# A nanobody against FliT, one interface position at a time

The target, the flagellar protein FliT from Pseudomonas: MTPADDLQRLLDLRVRFEQVLHREAWDDLKAVDSALRELLIDLRRHQPLSKEVLDACRDVQQIHGLALQRCQDECQRLRILMNHSEQPADGPSAYAWVESLR

The starting binder, a 120-residue nanobody: QVQLQESGGGSVQAGGSLRLSCVASGSTSSINVIDWYRQAPGKQRELVAGIFRYGGTDYGDFVKGRFTISRDNAKNTVYLQMDSLKPEDTAVYYCAALDLRNPDNPRRYWGHGTQVTVSS

In silico complex, binder last:
Amino acid sequence: MTPADDLQRLLDLRVRFEQVLHREAWDDLKAVDSALRELLIDLRRHQPLSKEVLDACRDVQQIHGLALQRCQDECQRLRILMNHSEQPADGPSAYAWVESLR
Amino acid sequence: QVQLQESGGGSVQAGGSLRLSCVASGSTSSINVIDWYRQAPGKQRELVAGIFRYGGTDYGDFVKGRFTISRDNAKNTVYLQMDSLKPEDTAVYYCAALDLRNPDNPRRYWGHGTQVTVSS
């Protein structure tokens, strides 16, 4: 990819992170994160970067951090909910007894 | 589907250390957190530690700095280093993985557990 594409790629990534946040599409977050890493490698090769590209990097970095935090928060929330619903009389207790025989 | 296999359990004297391993296999690309839980006989299962895909960790209050969770992504393995073990840490320790591929129907997968016994 050439330096001429850098700004548009950053703007497209910003939109993709916004969509992950809006739709809670956490499985897509891996692909968007990989695309950002590839772009950062290219940006290192394209230095010095224009002010516009640097400003877009800052914006993408901020939304990237927000997306990661929101994914973590959702995992924490779901643990609480699933722990409440998954307290079975038979599950882990049965496995615990079997493991104790080893 | 995701399979989890714990290892590293055993017997140790109070004050000793153990390192548990949880190896994940199968469709692991959608796993966003891997946790360790423990359950002693007659007690409720409780969170010991968790490690999130993007770096965060958290610990149950009883850990008080004695345990450390870590990850080796190349091996799809999560570790629990347990130091300064006490008899009350005796329990079966379970690995669990949370899959968020479908946000309307999140799935959690469990390992079979590994026994940790701490003698006074």

The site is mostly helical. On the target, W26, L29, L68, C71, C75, L78 and M82 offer nonpolar surface, bordered by polar and charged residues such as D27, K30, Q76, R79 and N83. Numbering runs sequentially along each chain, not by an antibody scheme.

Every structure and binding effect here, however believable, is computed rather than measured. Each step makes mutations in the baseline, the best design so far, and is compared with it.

## Contacts across the three loops

Q: Step 1 makes Y54R in CDR2 and L98S in CDR3. The tyrosine rests on the target's L29 and L68, the leucine on its C75, L78 and M82. What happens?

A: The modelled interface deteriorates sharply, and no reliable pose emerges. Both mutations put polar groups against nonpolar surface, so either could be responsible. The starting design remains the baseline.

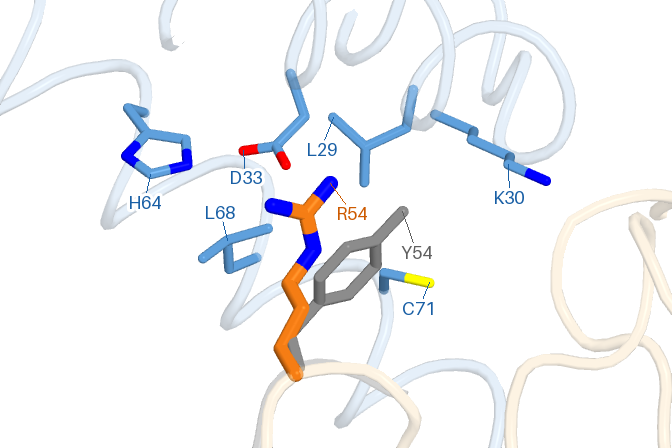
Y54R laid onto the earlier pose near the target's L29, K30 and L68, with the old side chain gray, the new one orange and target residues blue. Here and below, any dashes link polar atoms that lie close in one sampled model; the text follows the consensus of the predictions, so the two can differ.

Q: Step 2 pairs S29G in CDR1 with R108Y in CDR3. The serine only grazes the target's D27 and K30, while the arginine lies against its M82 and hydrogen-bonds to its N83. How does the pair fare?

A: Computed binding goes down steeply, and the pair is dropped. The binder's position is uncertain, but losing arginine's long reach and polar tip seems likelier to matter than losing a marginal serine.

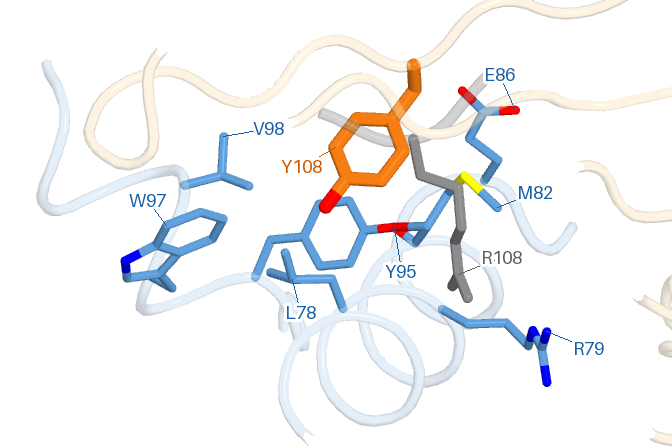
R108Y beside the target's L78, R79, M82 and E86.

Q: Step 3 tries D35Y in CDR1 and L100I in CDR3. The aspartate forms a salt bridge with the target's R79, and the leucine touches its W26 and C75. What is the effect?

A: This is expected to reduce affinity greatly, so the baseline stays. No dependable pose results. Tyrosine cannot balance the arginine's charge and needs more room, a plausible cause, though isoleucine's different branching may contribute.

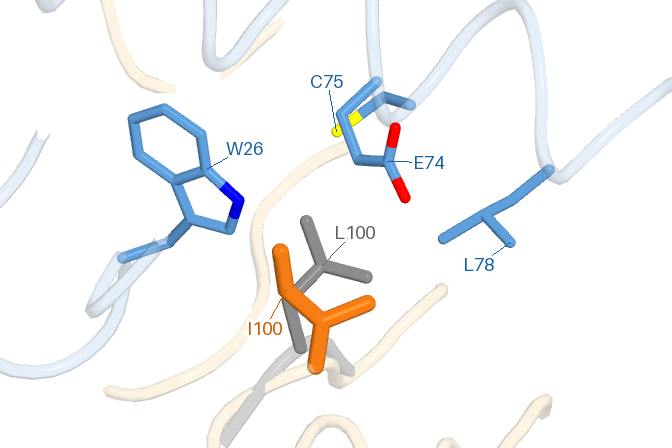
L100I laid onto the earlier pose, with the target's W26, E74, C75 and L78.

Q: Step 4 changes two CDR1 neighbours, S29D and S30Q. The first serine brushes the target's D27 and K30, and the second hydrogen-bonds to that D27. Where does this lead?

A: Computed binding stays about level, and the baseline is unchanged. The binder shifts, and its D29 forms a salt bridge with the target's K30, while its Q30 finds no lasting partner. Gains and losses appear to cancel.

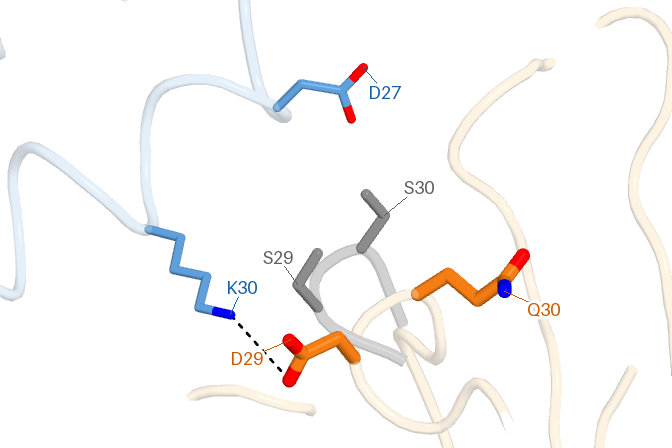
S29D and S30Q with the target's D27 and K30.

## CDR2 and the helix face

Q: Step 5 combines R53L and Y54R in CDR2. The original arginine sits near the target's K30, another positive charge, and the tyrosine covers its L29 and L68. What follows?

A: The modelled interface deteriorates, with no clear placement, and neither mutation is kept. Any relief from repulsion at binder position 53 may be outweighed by placing a charge against the target's leucines.

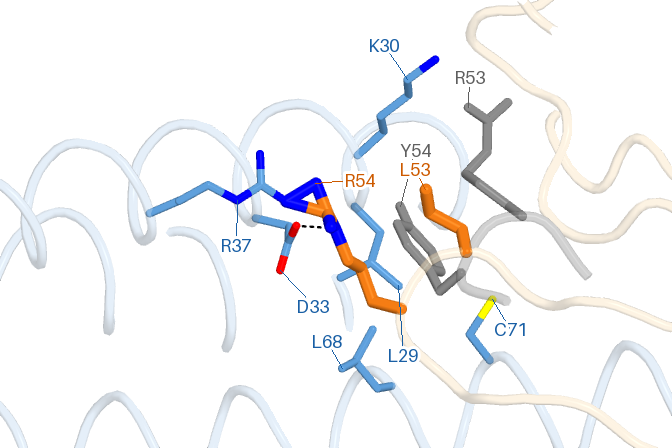
R53L and Y54R near the target's L29, K30, D33 and L68.

Q: Step 6 makes Y54Q, again at the tyrosine on the target's L29 and L68, plus R107S at a CDR3 arginine that hardly reaches its M82. How do they do?

A: A large drop in computed binding rules them out. The pose is unresolved. Since the binder's R107 makes so little contact, the likelier problem is a polar amide replacing nonpolar surface at position 54.

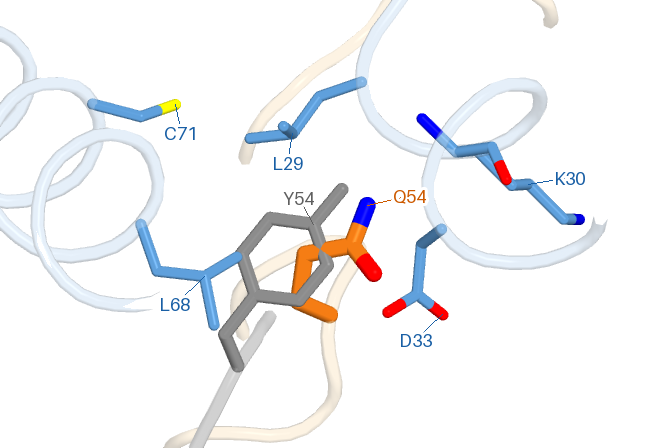
Y54Q facing the target's L29, K30, L68 and C71.

Q: Step 7 introduces G50D and F52S in CDR2. The glycine just skims the target's R79, while the phenylalanine spreads over its Q72, C75, Q76 and R79. What results?

A: The pair is expected to reduce affinity severely and is set aside. The binder finds no convincing position. Serine would leave much of the ring's footprint empty, and aspartate may not fit where glycine does.

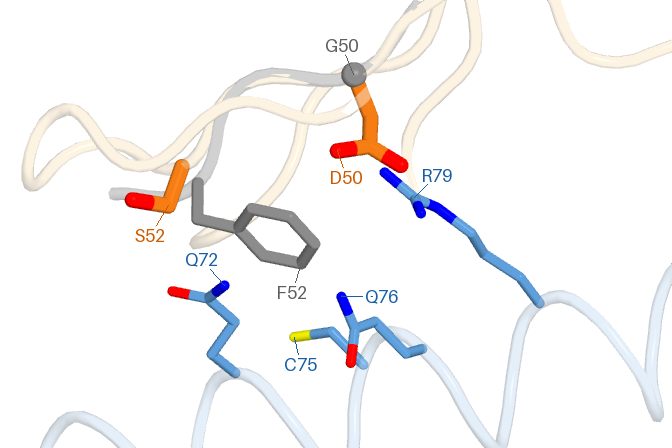
G50D and F52S laid onto the earlier pose by the target's Q72, C75, Q76 and R79.

Q: Step 8 pairs F52V with R108S, replacing the ring on the target's Q72, C75, Q76 and R79 and the arginine on its M82 and N83. What does that do?

A: Computed binding goes down a long way, and the baseline holds. No firm pose is found. Valine is nonpolar but short, and serine is shorter still, so both probably leave gaps.

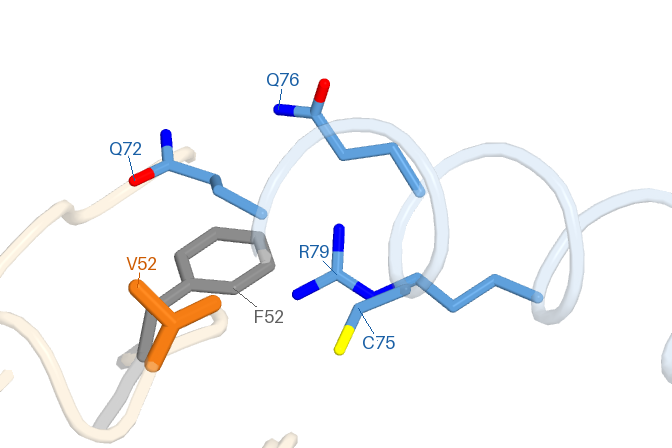
F52V laid onto the earlier pose over the target's Q72, C75, Q76 and R79.

Q: Step 9 tests F52Q at the same ring, with P103N at a CDR3 proline in faint contact with the target's E24. What is the outcome?

A: The modelled interface deteriorates, and both mutations are discarded. Without a trustworthy pose the cause is tentative, but glutamine lacks the broad, flat face that phenylalanine lays on the helix.

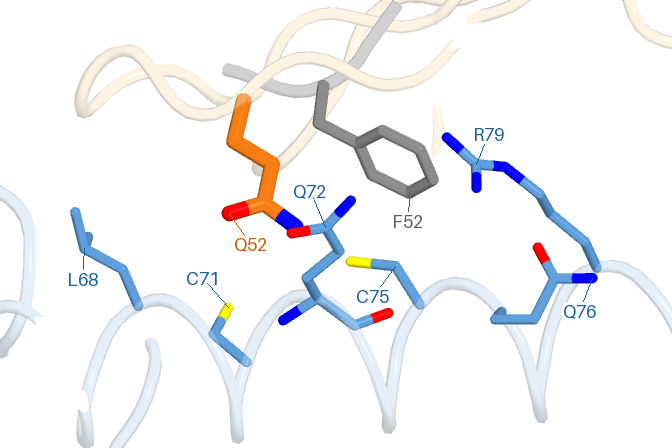
F52Q among the target's Q72, C75, Q76 and R79.

## Charged residues and the aromatics beside them

Q: Step 10 makes D58Q in CDR2 and R101N in CDR3. The aspartate hydrogen-bonds to the target's Q76 and pairs with its R79, and the arginine leans on its D27. What changes?

A: These mutations are expected to reduce affinity and are not kept. The binder's Q58 retains only a hydrogen bond to the target's R79, and its N101 scarcely reaches the target's D27. Nearby contacts also lapse. Both positions may benefit from a charge opposite to their partner's.

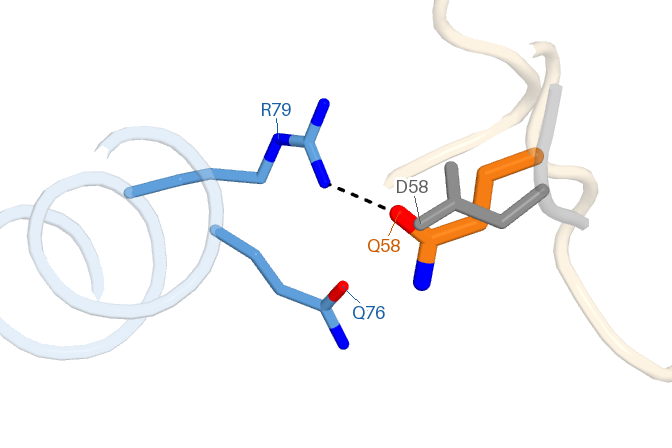
D58Q next to the target's Q76 and R79.

Q: Step 11 replaces two arginines through R53S and R108H. One is close to the target's K30, and the other contacts its M82 and N83. How does the design respond?

A: Computed binding goes down heavily, leaving the baseline in place. The pose is indeterminate. Histidine is shorter than arginine and mostly uncharged, while serine removes a repulsion but offers little surface in return.

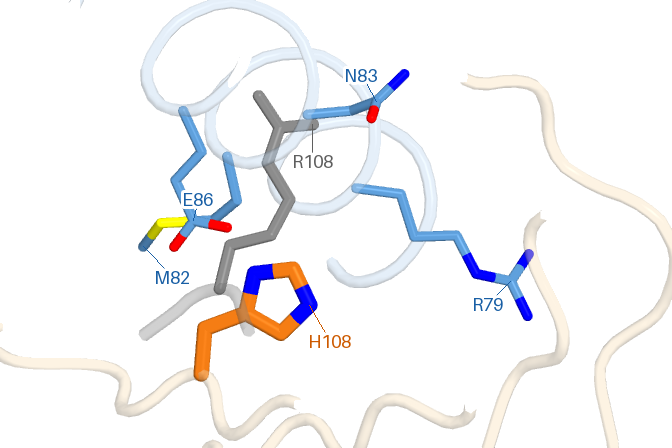
R108H with the target's R79, M82, N83 and E86.

Q: Step 12 joins F52M, at the ring over the target's C75 and its neighbours, to R101Q, at the arginine against its D27. What comes of it?

A: The modelled interface deteriorates badly, with no settled pose, and the pair is dropped. Flexible methionine may be a poor substitute for a rigid ring, and glutamine gives up a positive charge beside an acid.

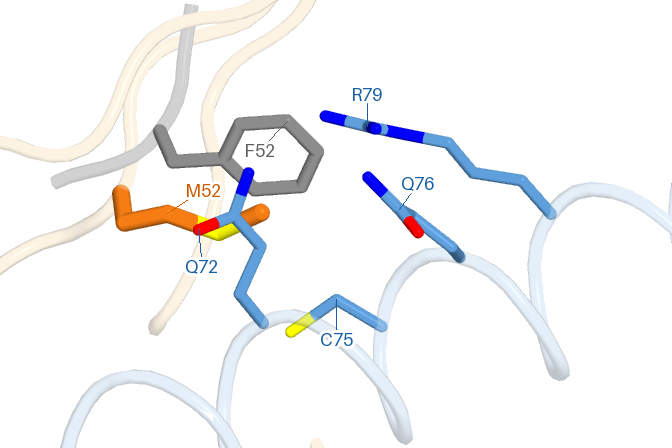
F52M against the target's Q72, C75, Q76 and R79.

Q: Step 13 makes F52Y and Y54R, at the rings covering the target's C75 region and its L29 and L68. What is the result?

A: Computed binding goes down sharply, and the starting design is still the baseline. No credible pose appears. Y54R recurs from earlier losing pairs, so the added hydroxyl at binder position 52 cannot be judged separately.

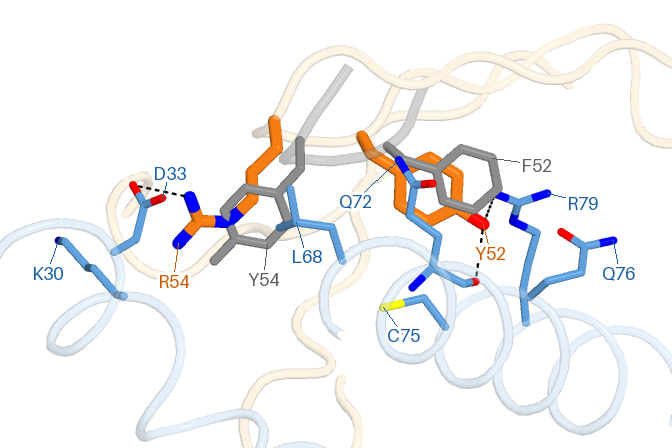
F52Y and Y54R near the target's K30, L68, Q72, C75 and R79.

Q: Step 14 combines R53W, at the arginine near the target's K30, with P103R, at the proline grazing its E24. How do they fare?

A: The modelled interface improves, and this becomes the baseline. The binder's W53 lies against the target's L29, K30, D33 and L68, and its R103 against the target's E24. The pose shifts, giving the CDR1 backbone hydrogen bonds to the target's K30, though the binder's Y37 loses its bond to the target's N83.

Tryptophan plausibly helps by adding broad contact as well as removing repulsion, and arginine suits an acidic neighbour. The credit cannot be divided.

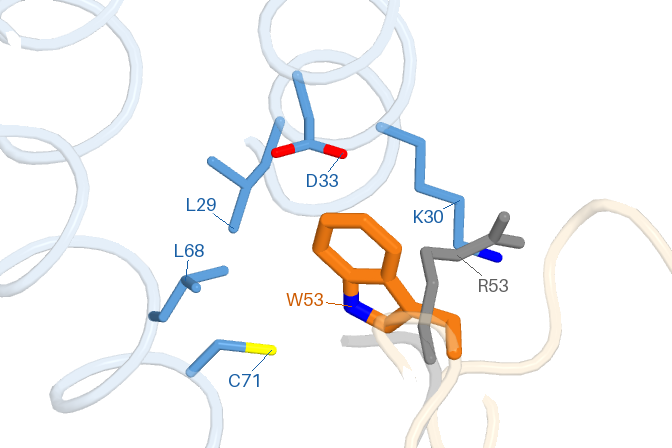
R53W with the target's L29, K30, D33 and L68.

## CDR3 and its neighbouring loops

Q: Step 15 makes L98F and R103I in CDR3. The leucine nestles among the target's C75, L78 and M82, and the arginine touches its E24. What happens?

A: The pair is expected to reduce affinity substantially, so the step 14 design stays. No reliable pose remains. Phenylalanine may crowd a space that suits leucine, and isoleucine offers an acid no charge.

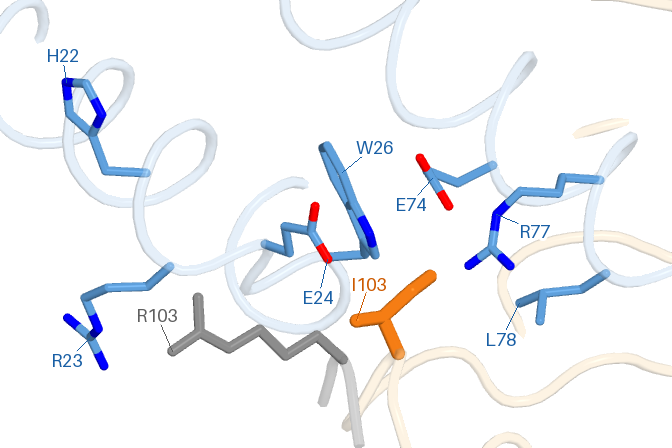
R103I near the target's E24, W26, E74 and R77.

Q: Step 16 tries N102R and R108D in CDR3. The asparagine has only fleeting contact with the target's E24. The arginine meets its M82 and N83 and now forms a salt bridge with its E86. What follows?

A: Computed binding goes down drastically, and neither mutation survives. The placement is unclear, but aspartate would turn attraction to the target's E86 into repulsion, and is probably too short to cover the methionine.

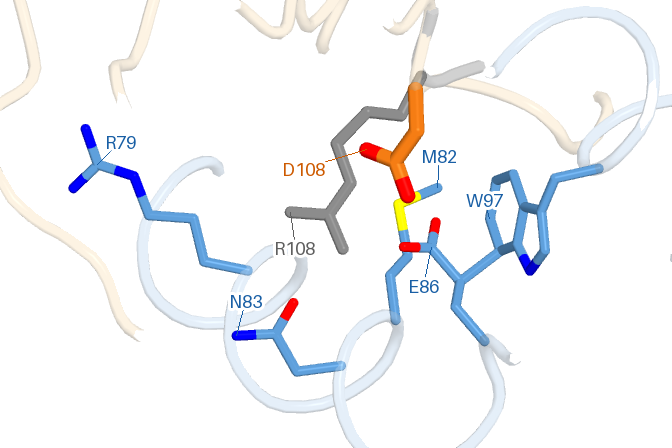
R108D laid onto the earlier pose beside the target's M82, N83 and E86.

Q: Step 17 pairs V33L in CDR1 with L100N in CDR3. The valine touches the target's C75, and the leucine its W26, E74 and C75. What is the effect?

A: Together they are expected to enhance affinity, and both enter the baseline. In a shifted pose, the binder's L33 still touches the target's C75, while its N100 meets the target's L78. The binder's Y37 regains its hydrogen bond to the target's N83, and its F52 gains contact with the target's Q76. Better overall seating may explain the gain, since the mutated residues' own contacts do not.

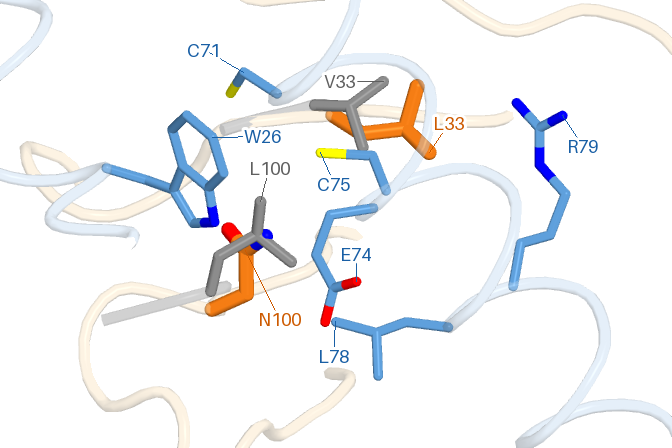
V33L and L100N around the target's W26, C75, L78 and R79.

Q: Step 18 makes Y54M in CDR2 and R101K in CDR3. The tyrosine now touches the target's L68 and hydrogen-bonds to its Q72, and the arginine rests on its D27. How does the pair do?

A: Computed binding goes up, and both mutations are kept. The binder's M54 holds the target's L68 but gives up Q72, while its K101 stays on the target's D27. The binder's N100 gains the target's W26, though its D58 loses a hydrogen bond to the target's Q76. Unlike the earlier replacements at these positions, these preserve nonpolar character and positive charge, respectively. That may explain why they fit, but the contacts leave the gain itself unexplained.

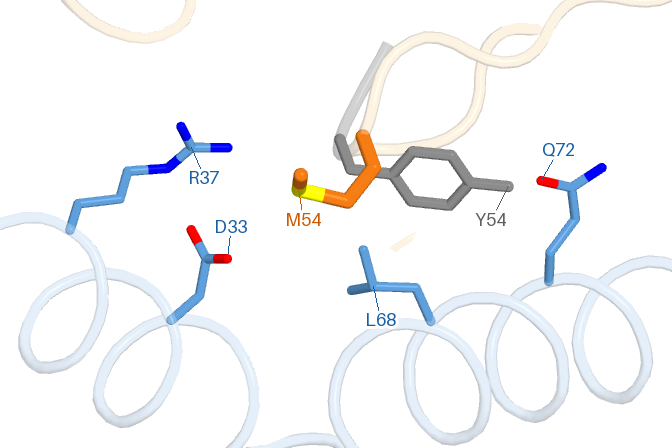
Y54M near the target's D33, R37, L68 and Q72.

## The whole interface

The best design carries V33L, R53W, Y54M, L100N, R101K and P103R. Its modelled interface is confident and greatly improved over the start.

Its sequence: QVQLQESGGGSVQAGGSLRLSCVASGSTSSINLIDWYRQAPGKQRELVAGIFWMGGTDYGDFVKGRFTISRDNAKNTVYLQMDSLKPEDTAVYYCAALDNKNRDNPRRYWGHGTQVTVSS

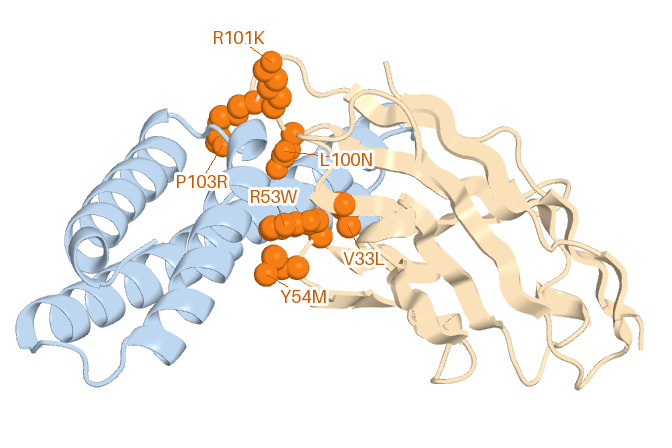
The final complex, with the target pale blue, the binder pale orange and the side chains that differ from the start as orange spheres.

What does this target want? Mutations always come in pairs here, so each preference is an inference. At the centre, the predictions favor nonpolar binder side chains of the right shape: F52 across the target's Q72, C75 and Q76, L98 among its C75, L78 and M82, and L33 on its C75 and R79. Alongside, they favor a large ring at binder position 53 against the target's K30 and D33, and nonpolar surface at 54 against its L68. Binder position 100 accepts a polar asparagine.

Around this centre, they favor complementary charges. The binder's D35 and D58 pair with the target's R79, its K101 lies by the target's D27, and its R103 bridges the target's E24 and E74, despite the nearby R77. The binder's R108 spans the target's M82, N83 and E86, with framework Y37 also bonding to that N83.

The predictions argue against replacing the binder's F52 or R108, shrinking or enlarging its L98, putting arginine or glutamine at its position 54, and removing the charges that face the target's R79, D27 and E24.